# Vigilin nanobody: design notes

Target, vigilin from Araneoidea (possibly one domain of it): MYMEEFSIDSSVHSRIIGSRGRNVVKIMDMFKVFIRFPRPSDPDPDLVVIQGAEDDVLDAKDHLLNLEEEYLRIKNLNKFLINLK
Starting design, a nanobody (VHH), numbered sequentially along the chain: QVQLVESGGGLVQAGGSLRLSCAASGSLFEFVFLGWYRQAPGKQRELVAVITSGGTTIYADSVEGRSTISSDNAKNTVYLQLSSLKPEDTAVYYCNAERWSGDSSDNVEEYWGQGTQVTVSS

This is the structural model for those sequences.
């Protein structure tokens, strides 16, 4: 079992996870990987862990990094629009 | 409050089999996954197997081909069948589950059992 630890900005975790975890379960099932997000007690709130077959883990990591980029862009756009008033 | 209760551990000879059970006090549909970890003396806790709410199963290399994780939703129970047991499988086995609350969608509710000892003798 391959394991990857990497940073995803904690501000986007909820969008990746989705209501009641529905989005993250779809990602785990799509890539055949197990994904663990940080718990409130963990010292690094950005540290995400993926476990599974190596190719699947690397593909899932790329997917999460792409989602992070997209969701940070949307977050920044919404902040800009709110501030135009 | 969800409780996880493990059973099925014990002393077994090498080459033997065990079925570990993890009974949940609530519906299994409330969890995004349930899984098994183990911790041998002087070692870090490690993932053994997990089953997602969508039915995807993932196994550690050390038990792949020798283990099966499955669920019985009617009994709210997850099983880990271990076969061809080796002395290196000796550890405390823990059931683990995570639930994501609708009123705390960016928070995880994590549950652990108390552990069940598996000892494999040669």

All structures here are modelled, and every effect on binding reported below comes from a computed judgement of the interface, not from an experiment.

## Y59F

Once the Y59F replacement was in the sequence, predicted affinity was essentially unchanged from that of the starting design, which was the current lead. Y59 sits in CDR2 of the binder, where it made only slight contact with the target's M1. F59 did the same. The replacement removes a hydroxyl and keeps the aromatic ring, and that hydroxyl probably had little to do at the edge of the interface. Y59 was kept.

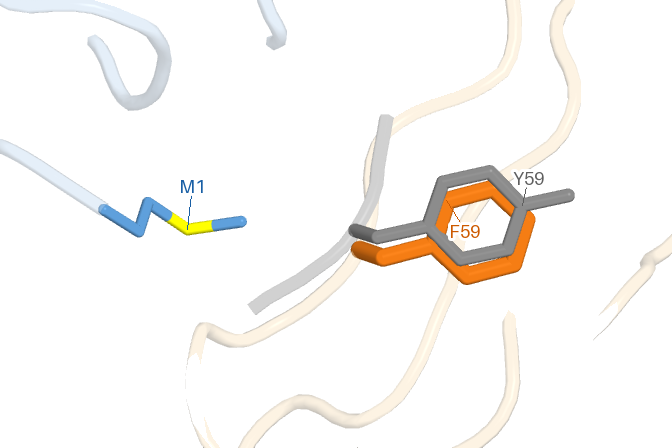
Close-up of Y59F with the target's M1 drawn; the old side chain is gray, the new one orange and the target blue. Only one of the repeated predictions is pictured each time, with dashes for its possible hydrogen bonds; the text follows the consensus of the predictions, so the two can differ.

## F33N with S101T

With F33N and S101T both in place, the current lead was predicted to remain the better binder of vigilin. F33, in CDR1, packed against F34 on a strand of the target, and N33 still touched it. In CDR3, S101 had no steady target contact, and T101 only grazed the target's R20. Elsewhere, framework residue L47 lost its packing against F34. A polar amide is probably a poorer partner for an aromatic ring than phenylalanine is, but the two replacements were not separated. Neither was kept.

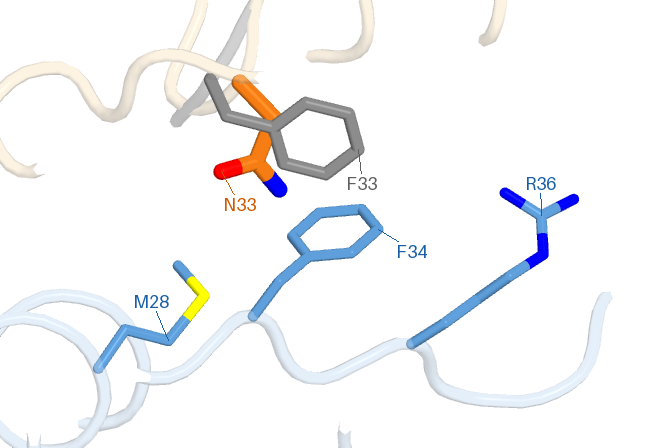
Close-up of F33N with the target's M28, F34 and R36 drawn.

## I58M

Carrying I58M, the binder was predicted to attach to the target less firmly than the current lead. I58, in CDR2, packed against the target's V33 and F34. M58 kept F34, gave up V33 and reached M1 and Q51. Other parts of the binder shifted too: F33 gained packing against M28, W100 gained V24, and S105 gained a hydrogen bond to the backbone of P38, while L47 lost F34 and D61 lost its packing against M1. With gains and losses this mixed, the contacts do not explain the result. I58 was kept.

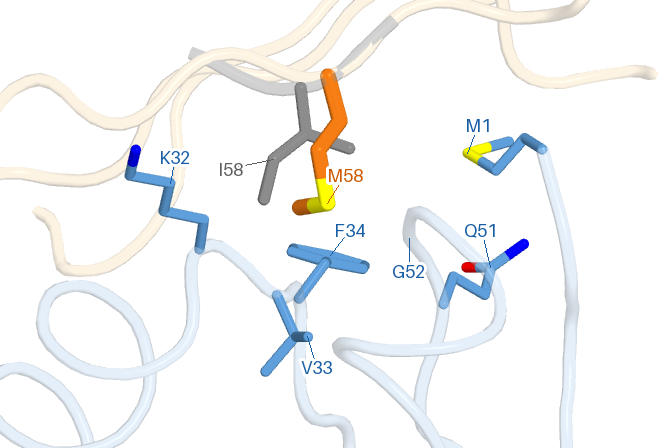
Close-up of I58M with the target's M1, K32, V33, F34, Q51 and G52 drawn.

## T56N

The model said that T56N would weaken the interface with vigilin by a large margin. T56, in CDR2, hydrogen-bonded to the target's D29 and packed against D29 and K32. N56 still packed against D29, but its hydrogen bond went to the backbone of M28 instead, and the contact with K32 was gone. Both side chains are polar, so polarity alone was not enough; losing the hydrogen bond to the charged D29 is a likely part of the cost. T56 was kept.

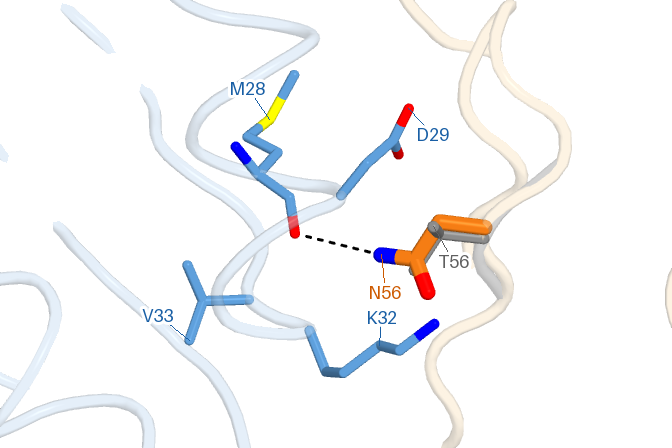
Close-up of T56N with the target's M28, D29, K32 and V33 drawn.

## E110W

Once E110W was in the sequence, predicted affinity was lower than that of the current lead. E110, near the end of CDR3, formed salt bridges with the target's R36 and R39 and packed against R39. W110 packed against R39 and P40, and W100 gained packing against V24, but both salt bridges were gone. The likely reason is the loss of a negative charge facing two arginines, which the added aromatic surface did not make up for. E110 was kept.

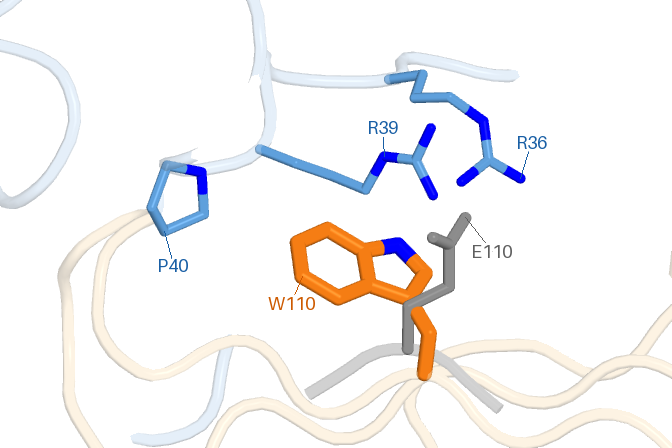
Close-up of E110W with the target's R36, R39 and P40 drawn.

## T52R with E110L

With T52R and E110L together, the current lead was predicted to remain the better binder. T52, in CDR2, packed against the target's M28 and hydrogen-bonded to D29. R52 formed a salt bridge with D29 and packed against V25, M28 and F34. At the other site, L110 had no steady target contact in place of E110's salt bridges. F33 gained packing against M28 and R36, and T56 gained F34 but lost its hydrogen bond to D29, while L47 let go of both M1 and F34. The new salt bridge may have been outweighed by these losses, though the pair does not show which replacement did the harm. Neither was kept.

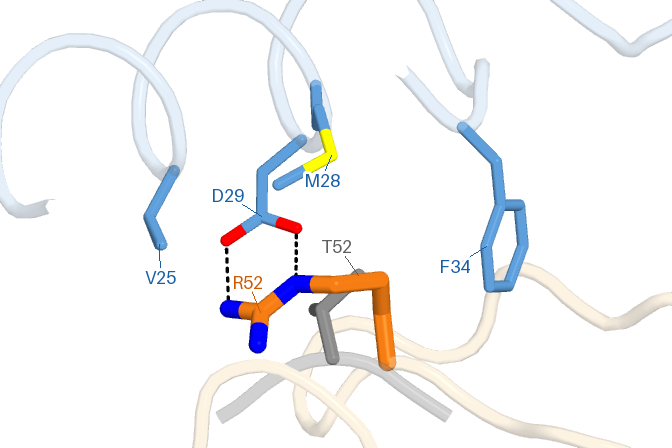
Close-up of T52R with the target's V25, M28, D29 and F34 drawn.

## T52Y

Carrying T52Y, the binder was predicted to attach to the target far less firmly than the current lead. T52 had packed against M28 and hydrogen-bonded to D29, both on a helix of the target. For Y52 the model could not settle on a reliable placement, so there are no new contacts to interpret. Tyrosine is much larger than threonine, and the site may not have room for it. T52 was kept.

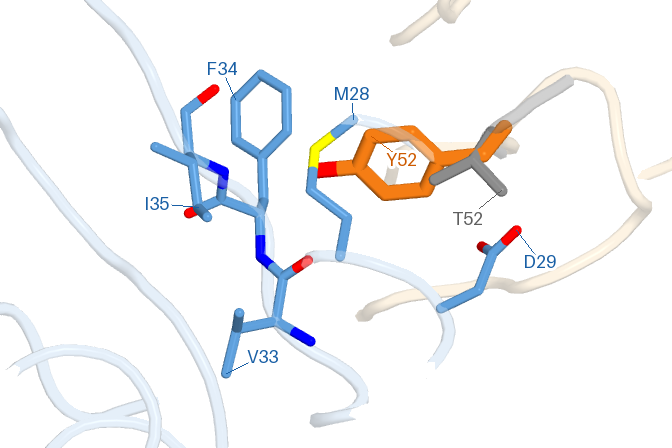
Close-up of T52Y, with the variant laid onto the earlier design's pose and the target's M28, D29, V33, F34 and I35 drawn.

## F33V

The model said that F33V would strengthen the interface with vigilin. F33, in CDR1, had packed against F34. V33 kept that contact and added M28, although L47 lost its packing against F34. A smaller hydrophobic side chain seems to suit this spot between two hydrophobic target residues. F33V was carried forward, and the design with V33 became the current lead.

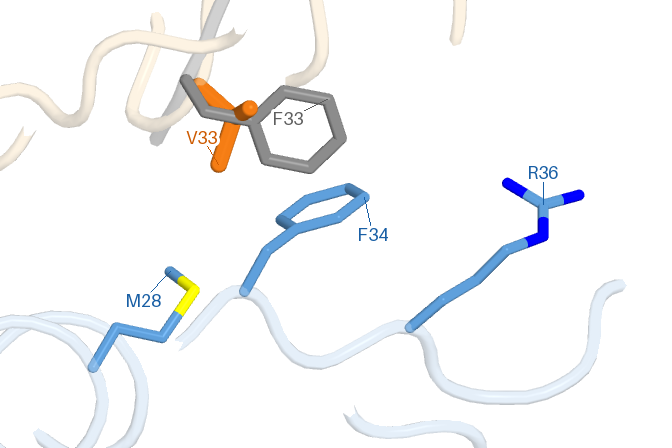
Close-up of F33V with the target's M28, F34 and R36 drawn.

## E110Q

Once E110Q was in the sequence, predicted affinity was lower than that of the current lead. E110 held salt bridges with the target's R36 and R39. Q110, similar in size but uncharged, kept a hydrogen bond to R39 and packed against it, with nothing linking it to R36. Nearby, V108 lost its packing against R39. The missing charge is the likely reason in this setting. E110 was kept.

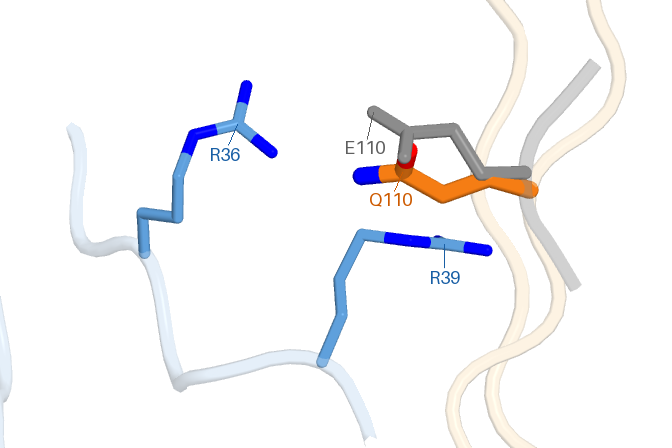
Close-up of E110Q with the target's R36 and R39 drawn.

## I58F

With I58F in place, the current lead was predicted to be much the better binder of vigilin. I58 packed against the target's M1 and V33 in this lead. F58 dropped M1, kept V33 and added K32 and F34, and L47 gained packing against F34. On contacts alone this looks like an improvement, so they do not explain the result. The bulk of the ring may carry a cost that the contacts don't show. I58 was kept.

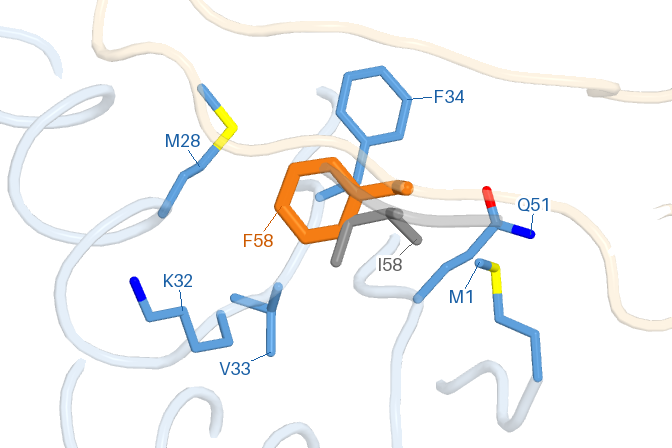
Close-up of I58F with the target's M1, M28, K32, V33, F34 and Q51 drawn.

## W100A

Carrying W100A, the binder was predicted to attach to the target more firmly than the current lead. W100, in CDR3, packed against I17, R20 and G21 around a helix end and loop of the target. A100 only skimmed those residues. At the same time V32 gained packing against G21, and E110 gained packing against R39. Removing a large side chain may have let its neighbors settle closer. W100A was carried forward, joining V33 in the new current lead.

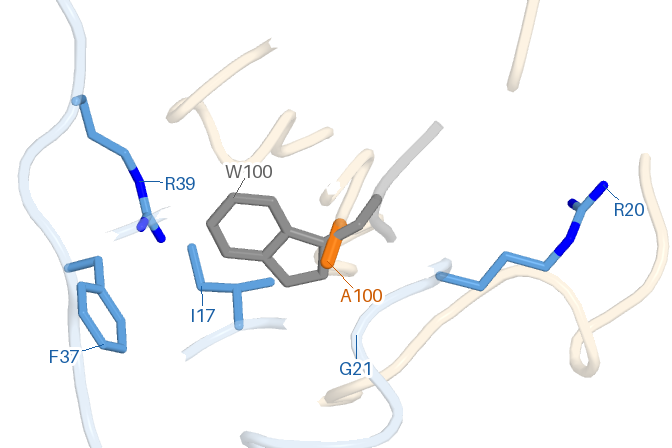
Close-up of W100A with the target's I17, R20, G21, F37 and R39 drawn.

## V33T with E110Q

The model said that V33T and E110Q together would strengthen the interface with vigilin. T33 packed against M28 and F34, just as V33 had. Q110 kept its packing against R39 but lost the salt bridge, and E98 lost its own salt bridge with R39. In return, Y37 gained a hydrogen bond to R36, L47 gained packing against M1, and I58 gained K32. E110Q alone had been predicted to weaken an earlier lead that still had W100 and V33, so its effect may depend on its surroundings; the pair does not show which replacement helped. Both were carried forward, giving a current lead with T33, A100 and Q110.

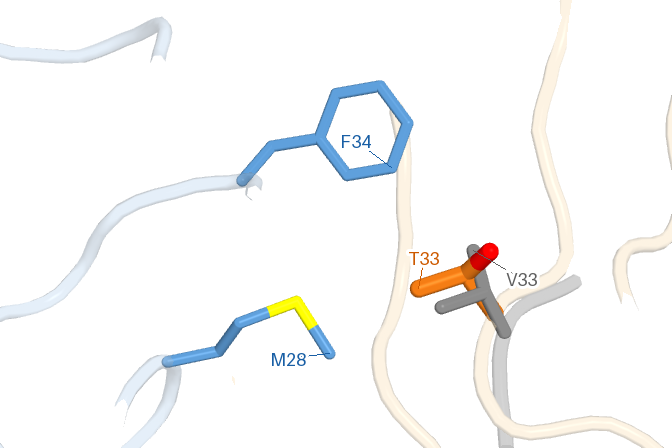
Close-up of V33T with the target's M28 and F34 drawn.

## V108F

Once V108F was in the sequence, predicted affinity was far lower than that of the current lead. V108, in CDR3, packed against the target's F37, P38 and R39. F108 kept F37, reached I17 and left the other two. The polar contacts of CDR3 suffered as well: N96 lost its hydrogen bond to R36, and S101 and D103 lost theirs to the backbone of R20. The larger ring may have displaced the loop. V108 was kept.

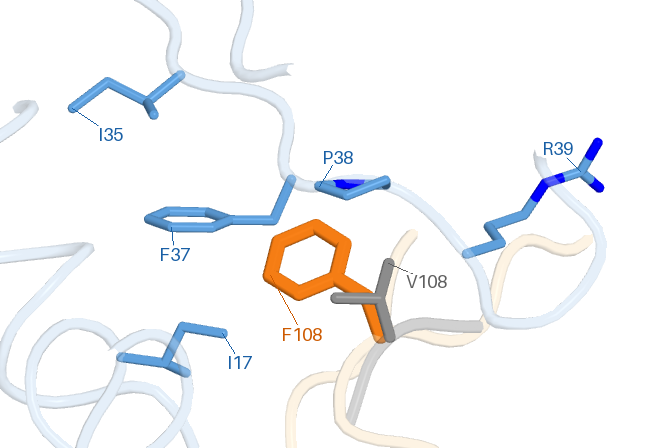
Close-up of V108F with the target's I17, I35, F37, P38 and R39 drawn.

## T52R

With T52R on its own, the current lead was predicted to be much the better binder. T52 still packed against M28 and hydrogen-bonded to D29. The model gave no trustworthy position for R52, so the contacts cannot explain the outcome. Arginine's opposite charge might seem a good match for D29, but its much greater size may be hard to fit here. T52 was kept.

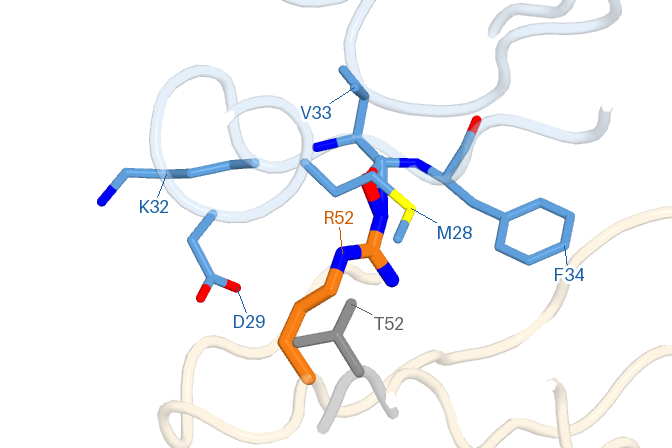
Close-up of T52R with the target's M28, D29, K32, V33 and F34 drawn.

## A100R

Carrying A100R, the binder was predicted to attach to the target far less firmly than the current lead. A100 made a backbone-to-backbone hydrogen bond with the target's G21. R100 packed against I17, R20 and G21 instead, and G102 gained a backbone-to-backbone hydrogen bond with R20. Against that, V32 lost G21, and Y37 and N96 both lost their hydrogen bonds to R36. Placing a positive charge beside the target's R20 is a likely drawback. A100 was kept.

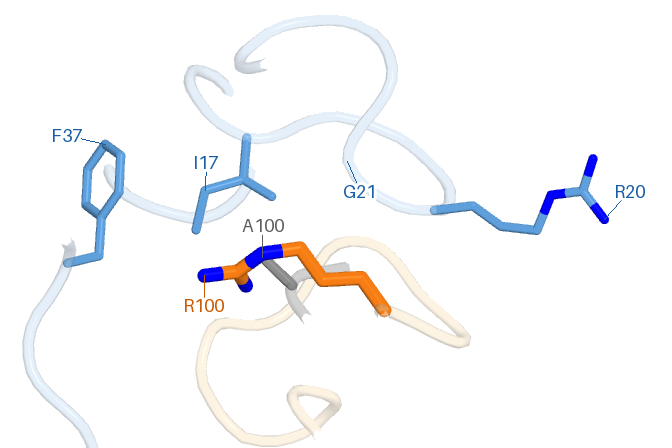
Close-up of A100R with the target's I17, R20, G21 and F37 drawn.

## Y59N with V108D

The model said that Y59N and V108D together would greatly weaken the interface with vigilin. N59 made the same slight contact with M1 as Y59. V108 had packed against F37, P38 and R39, whereas D108 had no steady target contact. I58 also lost K32, N96 lost R36, and S101 lost its hydrogen bond to the backbone of R20. A charged side chain is probably a poor match for F37 and P38, but the two replacements were not tested apart. Neither was kept.

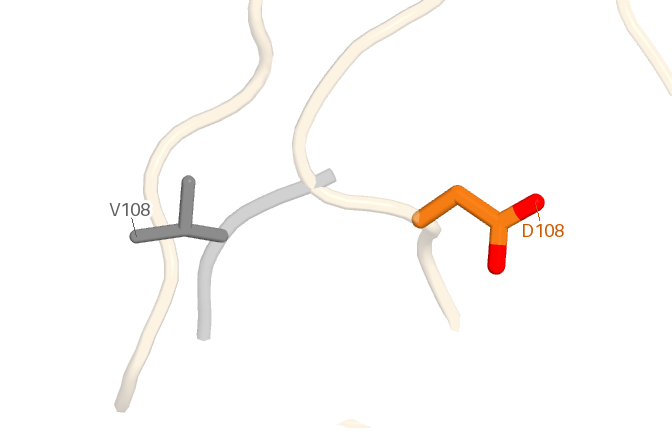
Close-up of V108D, with the old binder laid onto the new pose and no target residue close enough to be drawn.

## S53W with V108W

Once S53W and V108W were in the sequence, predicted affinity was about the same as that of the current lead. S53, in CDR2, had only brushed the target's V25, and W53 packed against it. W108 exchanged P38 and R39 for I17, V24, I35 and R36 while keeping F37. The cost was D61's packing against M1, N96's hydrogen bond to R36 and D103's to the backbone of R20. The added hydrophobic contact may have balanced those losses. Neither replacement was kept.

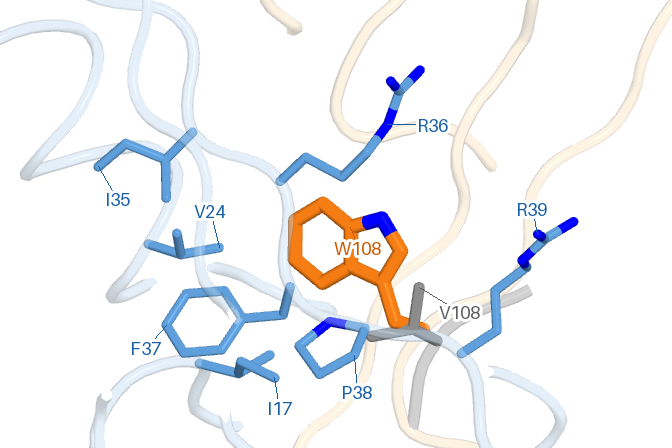
Close-up of V108W with the target's I17, V24, I35, R36, F37, P38 and R39 drawn.

## A100G

With A100G in place, the current lead was predicted to be much the better binder of vigilin. G100 made only slight contact with R20 and G21, without A100's backbone hydrogen bond to G21. Q110 gained a hydrogen bond to R36, but S101 lost the backbone of R20, G102 lost its backbone pairing with G18, and D103 lost S19. Glycine is more flexible than alanine, which may have left the loop less well held. A100 was kept.

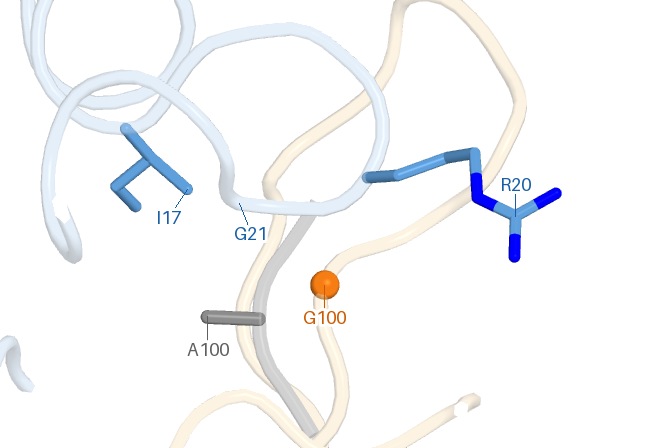
Close-up of A100G with the target's I17, R20 and G21 drawn.

## E98F

Carrying E98F, the binder was predicted to attach to the target far less firmly than the current lead. E98, in CDR3, formed a salt bridge with the target's R36. F98 only grazed I17. N96 also lost its hydrogen bond to R36, A100 its backbone hydrogen bond to G21, and S101 its hydrogen bond to the backbone of R20. Losing the negative charge opposite R36 is the likeliest cause. E98 was kept.

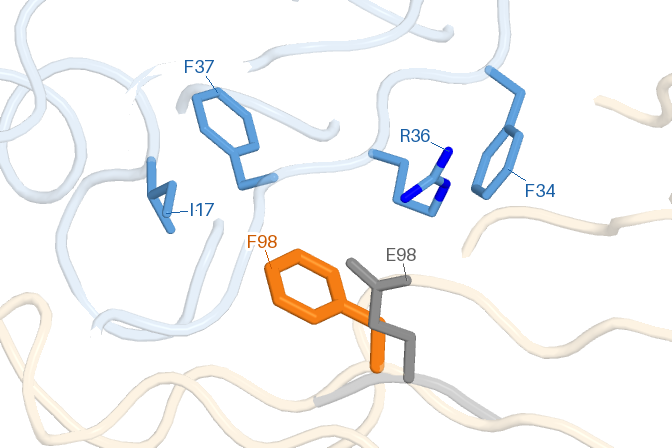
Close-up of E98F with the target's I17, F34, R36 and F37 drawn.

## The best design

The overall best was the design carrying T33, A100 and Q110, predicted to bind far better than the starting design.

Final design: QVQLVESGGGLVQAGGSLRLSCAASGSLFEFVTLGWYRQAPGKQRELVAVITSGGTTIYADSVEGRSTISSDNAKNTVYLQLSSLKPEDTAVYYCNAERASGDSSDNVEQYWGQGTQVTVSS

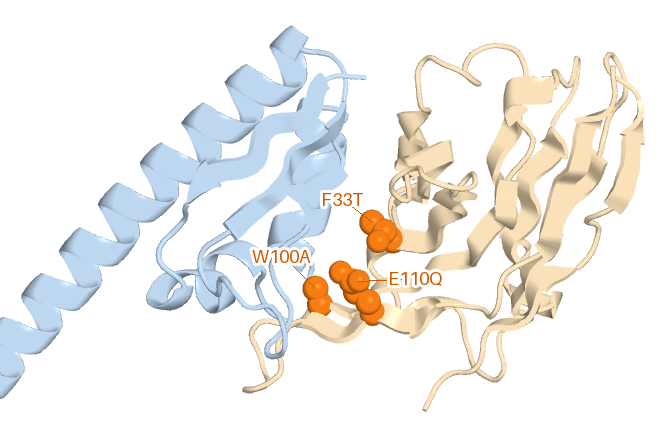
The whole final complex, with the target pale blue, the binder pale orange and the side chains that differ from the start shown as orange spheres.

## What vigilin wants from a binder

The predictions favor small, polar threonines at 52 and 56, facing M28, D29 and K32. Tyrosine or arginine at 52 and asparagine at 56 all fared badly, although T52R was once paired with E110L.

At 33, beside M28 and F34, a compact side chain is favored over phenylalanine. Valine helped on its own; threonine helped only alongside E110Q, and asparagine was tried only with S101T. At 58, isoleucine is worth keeping, since methionine and phenylalanine were both predicted to be worse.

In CDR3, the predictions favor a negative charge at 98 to pair with R36. Position 110, beside R39, depends more on context: glutamate beat glutamine in an earlier lead, yet the best design has glutamine. Alanine is the best choice seen at 100, near R20 and G21; tryptophan was weaker, and arginine and glycine much weaker. At 108, valine suits F37, P38 and R39. Phenylalanine is best avoided there, aspartate looks poor though it was tested only with Y59N, and tryptophan held level only alongside S53W.

Position 59 tolerates phenylalanine and contributes little. The modelled CDR3 hydrogen bonds from N96, S101, G102 and D103 often disappeared in weaker designs, so they seem worth preserving, but no replacement tested any of them alone.